Designing an antibody against a DUF4287 protein

The target is a DUF4287 domain-containing protein from the FCB group.

Target sequence: MDPLSMEKAMLNNMFEKTGKNIEDWLVLINSCNFFKHGEIVKYLKTKYSLTHGYANLIARKYLANN

Starting antibody Fv, numbered sequentially along each chain: VH: QVQLQESGPGLVKPSETLSLTCTVSGGSISSSDYKYGWIRQPPGKGLEWIGSIDDSGSTNYNPSLKSRVTISVDTSKNQFSLKMNSMTAADTAVYYCARSDYELNRYLGYYVEVGFDYWGQGTLVTVSS VL: QSALTQPPSVSGAPGQRVAISCTGSSANIGAFNDVHWYQQLPRTAPKLLIYGNKFRPSGVPDRFSGSQSGTSASLVITGLQPEDEADYFCQSYDDSLDAWVFGTGTKVTVL

In silico complex, binder last:
Amino acid sequence: MDPLSMEKAMLNNMFEKTGKNIEDWLVLINSCNFFKHGEIVKYLKTKYSLTHGYANLIARKYLANN
Amino acid sequence: QVQLQESGPGLVKPSETLSLTCTVSGGSISSSDYKYGWIRQPPGKGLEWIGSIDDSGSTNYNPSLKSRVTISVDTSKNQFSLKMNSMTAADTAVYYCARSDYELNRYLGYYVEVGFDYWGQGTLVTVSS
Amino acid sequence: QSALTQPPSVSGAPGQRVAISCTGSSANIGAFNDVHWYQQLPRTAPKLLIYGNKFRPSGVPDRFSGSQSGTSASLVITGLQPEDEADYFCQSYDDSLDAWVFGTGTKVTVL
């Protein structure tokens, strides 16, 4: 699968797979005052049991916008 | 250019603790969003990820080794370390330290992890009486 | 048992095409976890060859290509050269182990 198509599929399935859409995840992360990729991924995996791919996608989207 | 170099004993007795250090030069351990890992390879065999420490200081370990592995960082020495308890002959391997970078991927439009793109030369550790 | 399985060996003559499979599961490659590939020349450290399923780092020739479909990935070498004789390893993240996993490795022999 093409990497852009993979990202689109993950975004489209994000609510079903994680319980929140991307915008809600970004708001949540913004409130936590994280500055590093590893902090965000650890938080998402430990507190919300996200899989590696979804935690990384959310972290990258957050850091790209901030 | 960033370089990684393993150091530590090449011989460890059974039941003892392996202690290895990776020295990073040409860049700061504490100044970036890098992950640092330990990977081993028994002679003539494949690669096994031991564990990693991320830019937040958080560790993640191979579950088959987790009970006897500790990875730590010393930012003042620009080093990270591996301790592995209860060594046996099955732990004889070349031990590598490695770093995973992030690169701007112009196709995706943001920074992505590129896997382990910097490796030390490796150090053979033999477990023998 | 490794979570990522590769054929133990493949071979080809100079100029030929070889392909190396990396067979995973829904817990790793099938969970949208990227595949990276490494080349290990004899008596050297591994070198990153492909990342993010298909992207080449600077300095890797375009005769190396990667792809992913379903729960599997493939590395293709076209125009096989004598210097391509090496071991090749895939890598992905396994969500059920919560760990990085390497494939079993493939020895490429140039005839």

No experiment stands behind these structures or binding outcomes; all are computed predictions.

Does changing heavy D to S at position 33, heavy L to S at 108 and light Y to W at 93 compromise recognition? Heavy D33 grazes target K36 and H37, L108 has no steady contact, and light Y93 hydrogen-bonds to target K45 while resting against H52. Yes, predicted recognition is compromised. The pose shifts, neither serine engages, and W93 keeps H52 but loses K45. The larger ring may fit poorly, though the serines could share the blame.

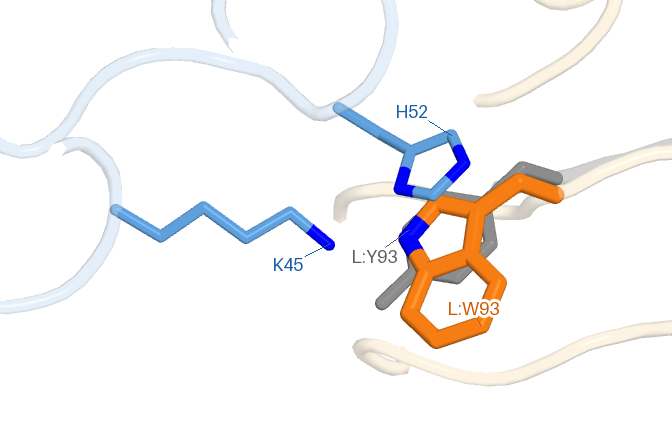
Light Y to W at 93 near target K45 and H52, with the old side chain gray, the new orange and the target blue. In every panel, a dashed line is a polar contact in that particular model; some don't hold up in repeat predictions, and the text doesn't count them.

Is the starting design upgraded by light N to S at 53, Y to F at 93 and D to E at 98? N53 has no lasting contact, while Y93 bonds to target K45 and D98 forms a salt bridge with it. No, the prediction is more of a sidegrade. F93 still lies against target H52, but both links to K45 disappear, suggesting that the ring matters more than those bonds.

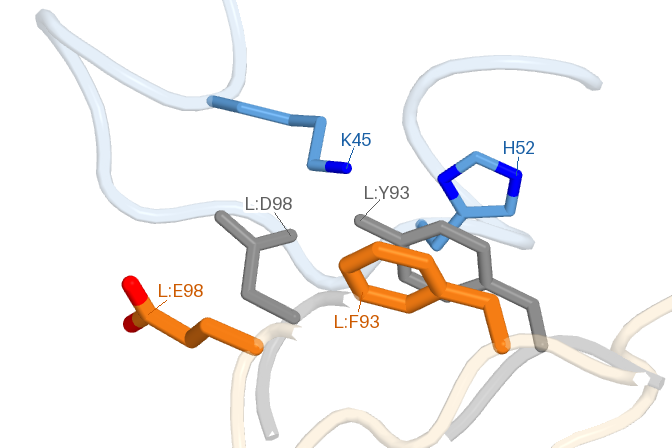
Light Y to F at 93 and D to E at 98 near target K45 and H52.

Do heavy Y to F at 102, light D to E at 34 and light Y to G at 93 improve on the working design, still our starting one? The old residues respectively lean on target H37, brush R60, and engage K45 and H52. No, predicted binding takes a large step backward, and no reliable pose emerges. Glycine removes the ring beside target H52, a plausible cause that is not isolated here.

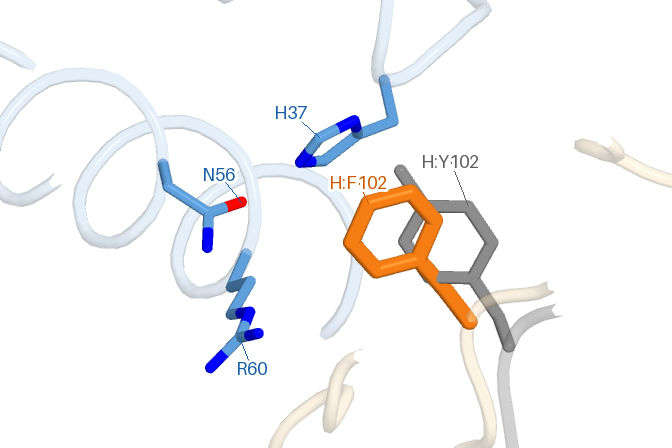
Heavy Y to F at 102 near target H37, N56 and R60.

Which way does affinity move with heavy Y to D at 102 and light F to A at 32? Y102 rests against target H37, and F32 against M6 and M10. Downward, in the prediction. The pose shifts and D102 gains a salt bridge to target R60, but A32 reaches only M6. Flexible, greasy methionines mold well around a ring, so losing that surface may outweigh the new charge pair.

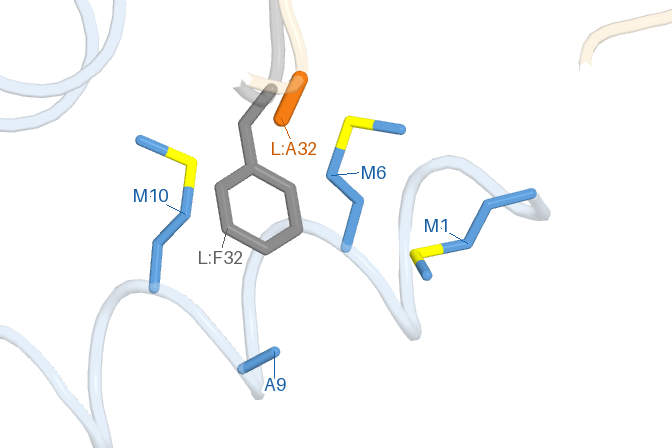
Light F to A at 32 near target M1, M6, A9 and M10.

Is it harmful or helpful to change heavy D to N at 55, heavy E to W at 113 and light D to N at 95? D55 skims target K36, E113 skims H52, and light D95 touches T51 and bonds to the H52 backbone. Very harmful, by prediction, with no dependable placement on the target. Every change removes a negative charge, and tryptophan adds bulk, so either effect could be responsible.

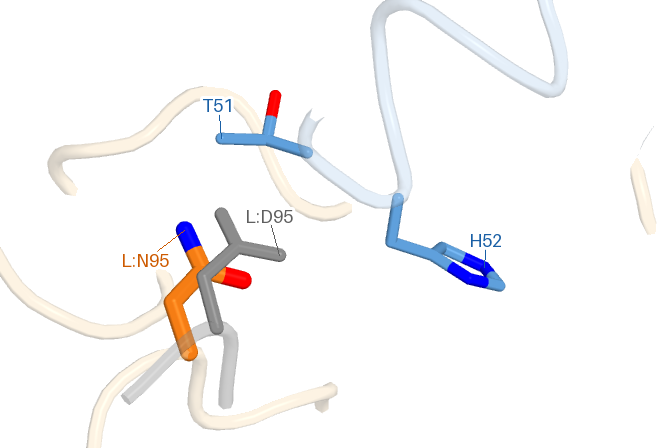
Light D to N at 95, laid onto the earlier pose, near target T51 and H52.

How do heavy Y to L at 102 and Y to N at 107 alter recognition? Y102 meets target H37, while Y107 has no steady partner. Predicted recognition is about unchanged. Neither new residue engages, but in a shifted pose heavy E113 takes over target H37 and heavy Y111 replaces Y110 against R60. Neighbors in this loop seem able to compensate.

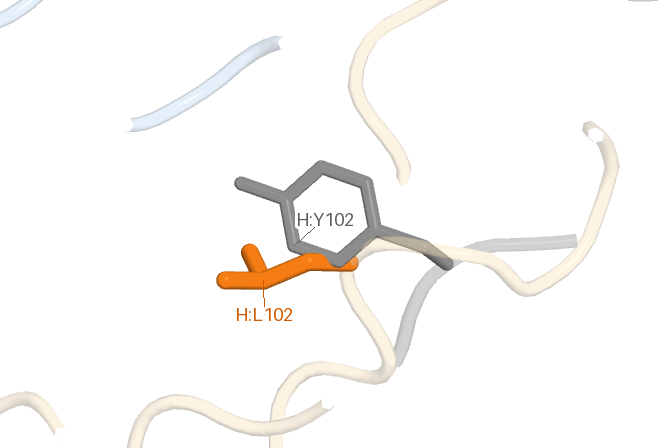
Heavy Y to L at 102, with the old binder laid onto the new pose and no target residue close enough to draw.

Do heavy K to V at 35, Y to D at 107 and V to L at 112 compromise recognition? None of the old residues holds a steady contact. No, predicted recognition is essentially unaffected. The longer L112 reaches target R60, while light N33 slips off H52, perhaps an even trade.

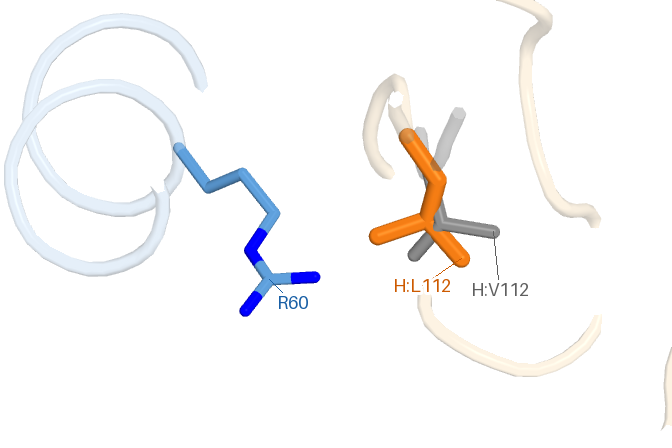
Heavy V to L at 112 near target R60.

Are light Y to V at 93 and D to G at 98 an upgrade? Both old residues bond to target K45, and Y93 also lies against H52. No, they are a severe predicted downgrade, leaving no trustworthy pose. Losing the K45 bonds was tolerated earlier, so suspicion falls on the missing ring, or on glycine loosening the loop.

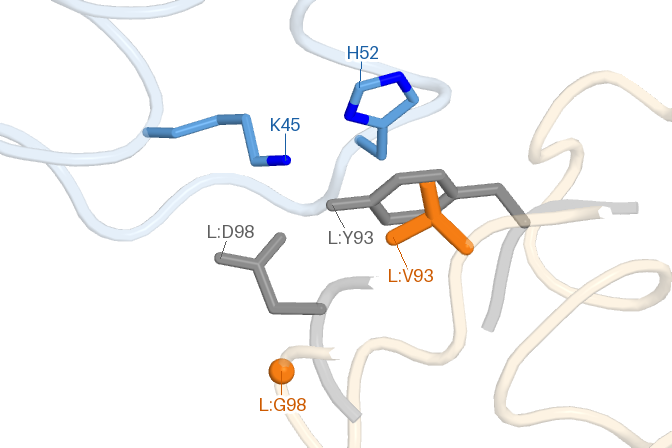
Light Y to V at 93 and D to G at 98 near target K45 and H52.

Does a variant with heavy D to N at 55, Y to A at 110 and E to R at 113 improve on the working design? Y110 presses against target R60, while D55 and E113 only graze K36 and H52. No, predicted binding falls far back, and the complex cannot be modelled with confidence. Losing a ring and reversing a charge near basic target residues could both hurt.

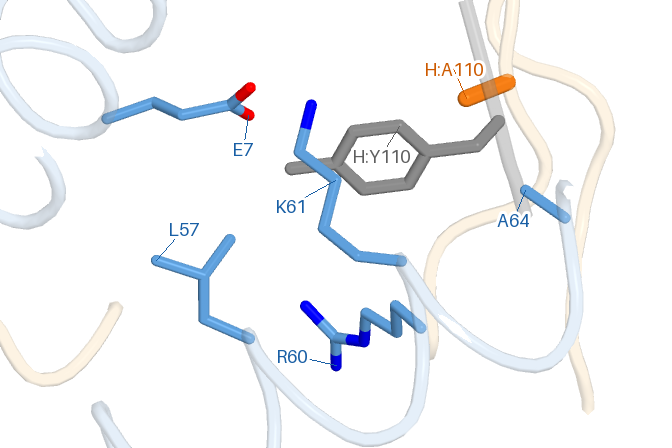
Heavy Y to A at 110, laid onto the earlier pose, near target E7, L57, R60, K61 and A64.

Where does affinity go with heavy Y to N at 102 and light D to G at 34? Y102 sits against target H37, and D34 brushes R60. Upward, by prediction, and this becomes the working design. N102 only skims target R60 and G34 has no steady contact, but the pose shifts: heavy D55 bonds to the target's H37 backbone, and heavy S56 settles against K36 and G38. Smaller side chains may let the antibody seat differently, though shrinking 102 did not help in earlier combinations.

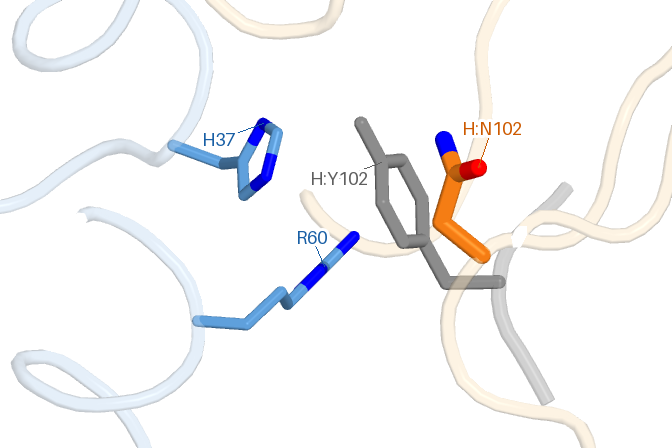
Heavy Y to N at 102 near target H37 and R60.

Are heavy E to D at 103, heavy D to Y at 117 and light A to T at 31 harmful or helpful? None of these positions has a steady target contact. Helpful, the prediction says, and we keep all three. D103 just grazes target R60, and the others stay clear. Elsewhere, heavy D33 gains H37 and a salt bridge to R60, and the heavy N102 backbone bonds to R60, although light D95 loses its H52 bond. The benefit may come indirectly, through loop shape.

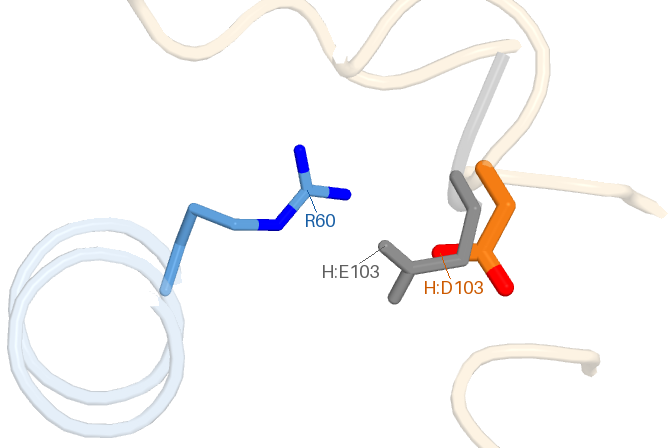
Heavy E to D at 103 near target R60.

How is recognition altered by heavy Y to D at 34, light K to S at 54 and light F to L at 55? Y34 has no lasting contact, K54 lies against target D2 and P3, and F55 against P3. Predicted recognition improves, and all three join the working design. D34 stays clear, S54 only brushes its partners, and L55 keeps P3, a nonpolar surface suited to leucine. These contacts do not explain the gain.

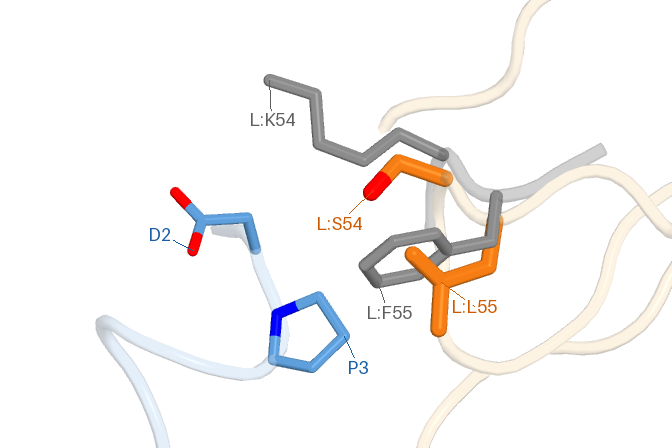
Light K to S at 54 and F to L at 55 near target D2 and P3.

Do heavy S to Y at 58 and light G to R at 34 compromise recognition? At present S58 skims target K42, and G34 skims M6. No, predicted recognition is about the same, and the working design stays. Y58 covers target G38 and K42, and R34 reaches M6, while light F32 loses M1. More contact need not mean better predicted binding.

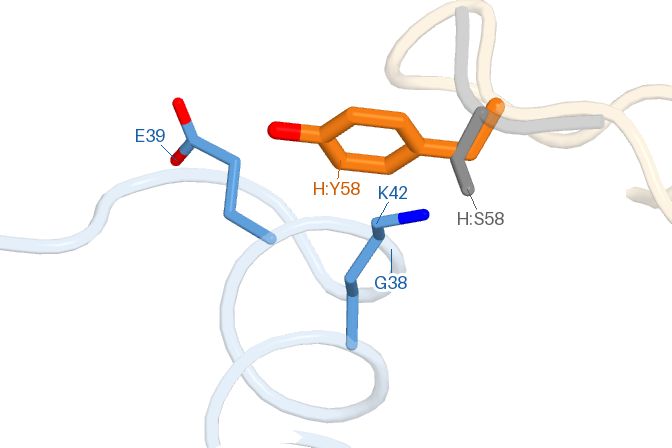
Heavy S to Y at 58 near target G38, E39 and K42.

Are heavy Y to I at 111, light N to S at 33 and light D to S at 98 an upgrade? Y111 now spans target M6, E7, M10, L57 and R60; N33 touches H52 and bonds to the G53 backbone; D98 pairs with K45. No, a predicted downgrade. I111 gains a backbone bond to target N56 but loses M6, M10 and R60, S33 retains only glancing contact, and S98 lets go. The shorter side chains probably leave gaps.

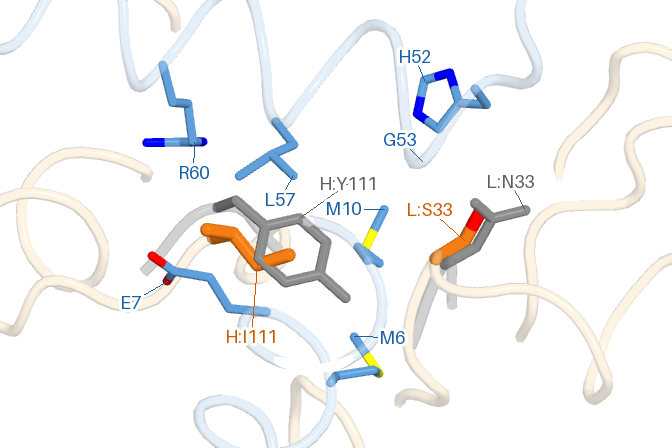
Heavy Y to I at 111 and light N to S at 33 near target M6, E7, M10, H52, G53, L57 and R60.

Do heavy E to H at 113 and light F to W at 32 improve on the working design? E113 now hydrogen-bonds to target H52 and N56, while F32 nestles among M1, M6, A9 and M10. No, they are a large predicted step backward. H113 touches the same partners without the hydrogen bonds, and W32 adds target Y54. Losing the carboxylate is a likely cause, though tryptophan may also crowd the site.

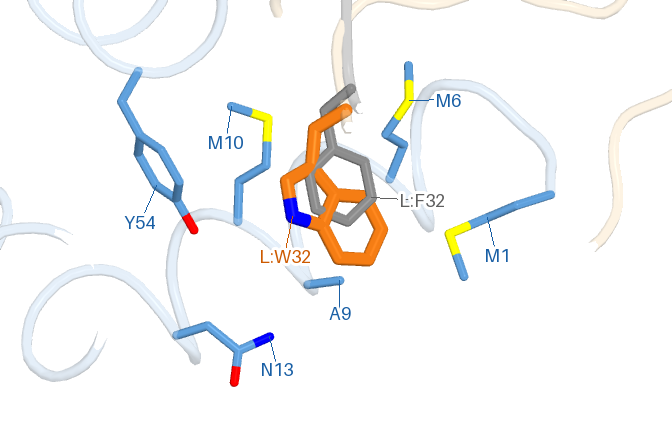
Light F to W at 32 near target M1, M6, A9, M10, N13 and Y54.

Which way does affinity move with heavy Y to F at 111 and light L back to F at 55? Y111 stretches from target M6 to R60, and L55 rests against P3. Downward, as modelled. F55 keeps P3, while F111 holds E7, M10 and L57 but loses M6 and R60. The tyrosine hydroxyl may help seat the ring, although the change at 55 could contribute.

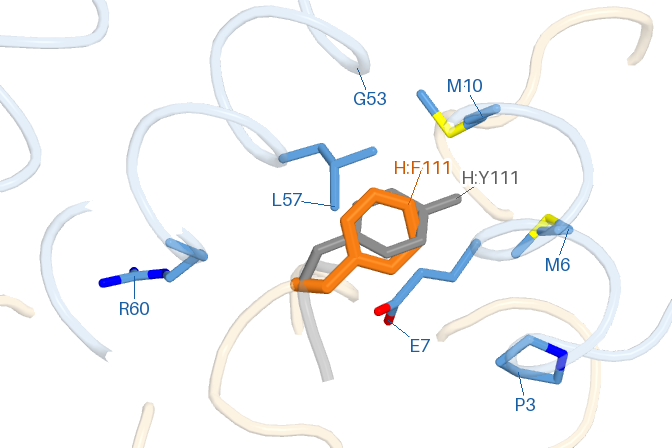
Heavy Y to F at 111 near target P3, M6, E7, M10, G53, L57 and R60.

Are heavy D to S at 33 and light F to Y at 32 harmful or helpful? D33 forms a salt bridge with target R60, and F32 fills the methionine patch. Neither; the prediction is roughly neutral, so the working design stays. S33 trades the bridge for contact with target H37, and Y32 keeps the same partners. The bridge seems dispensable, and the patch apparently accepts a hydroxyl.

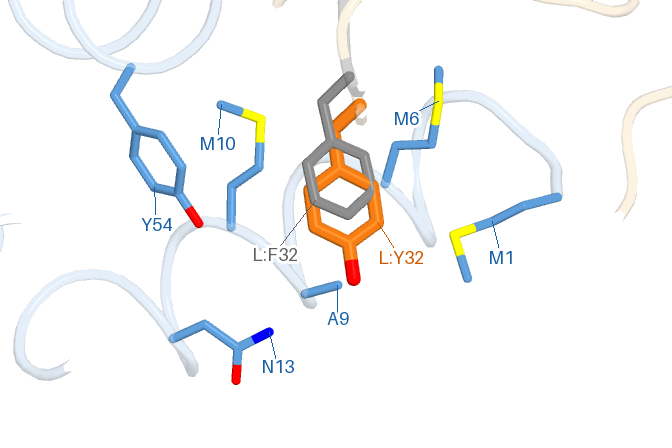
Light F to Y at 32 near target M1, M6, A9, M10, N13 and Y54.

The best design overall carries heavy D34, N102, D103 and Y117 with light T31, G34, S54 and L55. It is predicted to bind far better than the start, with a confidently modelled interface.

Final sequence: VH: QVQLQESGPGLVKPSETLSLTCTVSGGSISSSDDKYGWIRQPPGKGLEWIGSIDDSGSTNYNPSLKSRVTISVDTSKNQFSLKMNSMTAADTAVYYCARSDNDLNRYLGYYVEVGFYYWGQGTLVTVSS VL: QSALTQPPSVSGAPGQRVAISCTGSSANIGTFNGVHWYQQLPRTAPKLLIYGNSLRPSGVPDRFSGSQSGTSASLVITGLQPEDEADYFCQSYDDSLDAWVFGTGTKVTVL

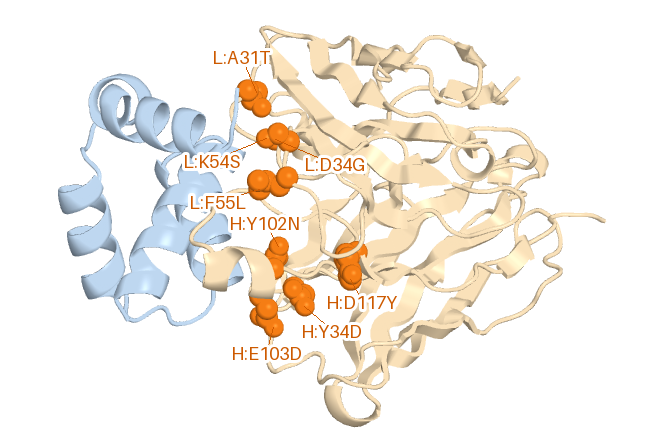
The final complex, with the target pale blue, the binder pale orange and the changed side chains as orange spheres.

So what does this target want? The predictions favor aromatic rings over its methionine-rich surface: F or Y at light 32, and Y at heavy 111, reaching across to target L57 and R60. Heavy Y110, heavy V112 and light L55 supply nonpolar cover around target P3. Near target H52, they favor Y or F at light 93, with polar partners in heavy E113, light N33 and light D95. Heavy D55 and S56 hold the target's K36 to E39 stretch, in a pose that arrives with the smaller heavy N102 and light G34.

The salt bridges to target K45 and R60 appear negotiable. The predictions argue against stripping away the key rings, enlarging light 32 or 93 to tryptophan, or replacing heavy E113. Because every variant combines changes, each of these preferences remains an inference.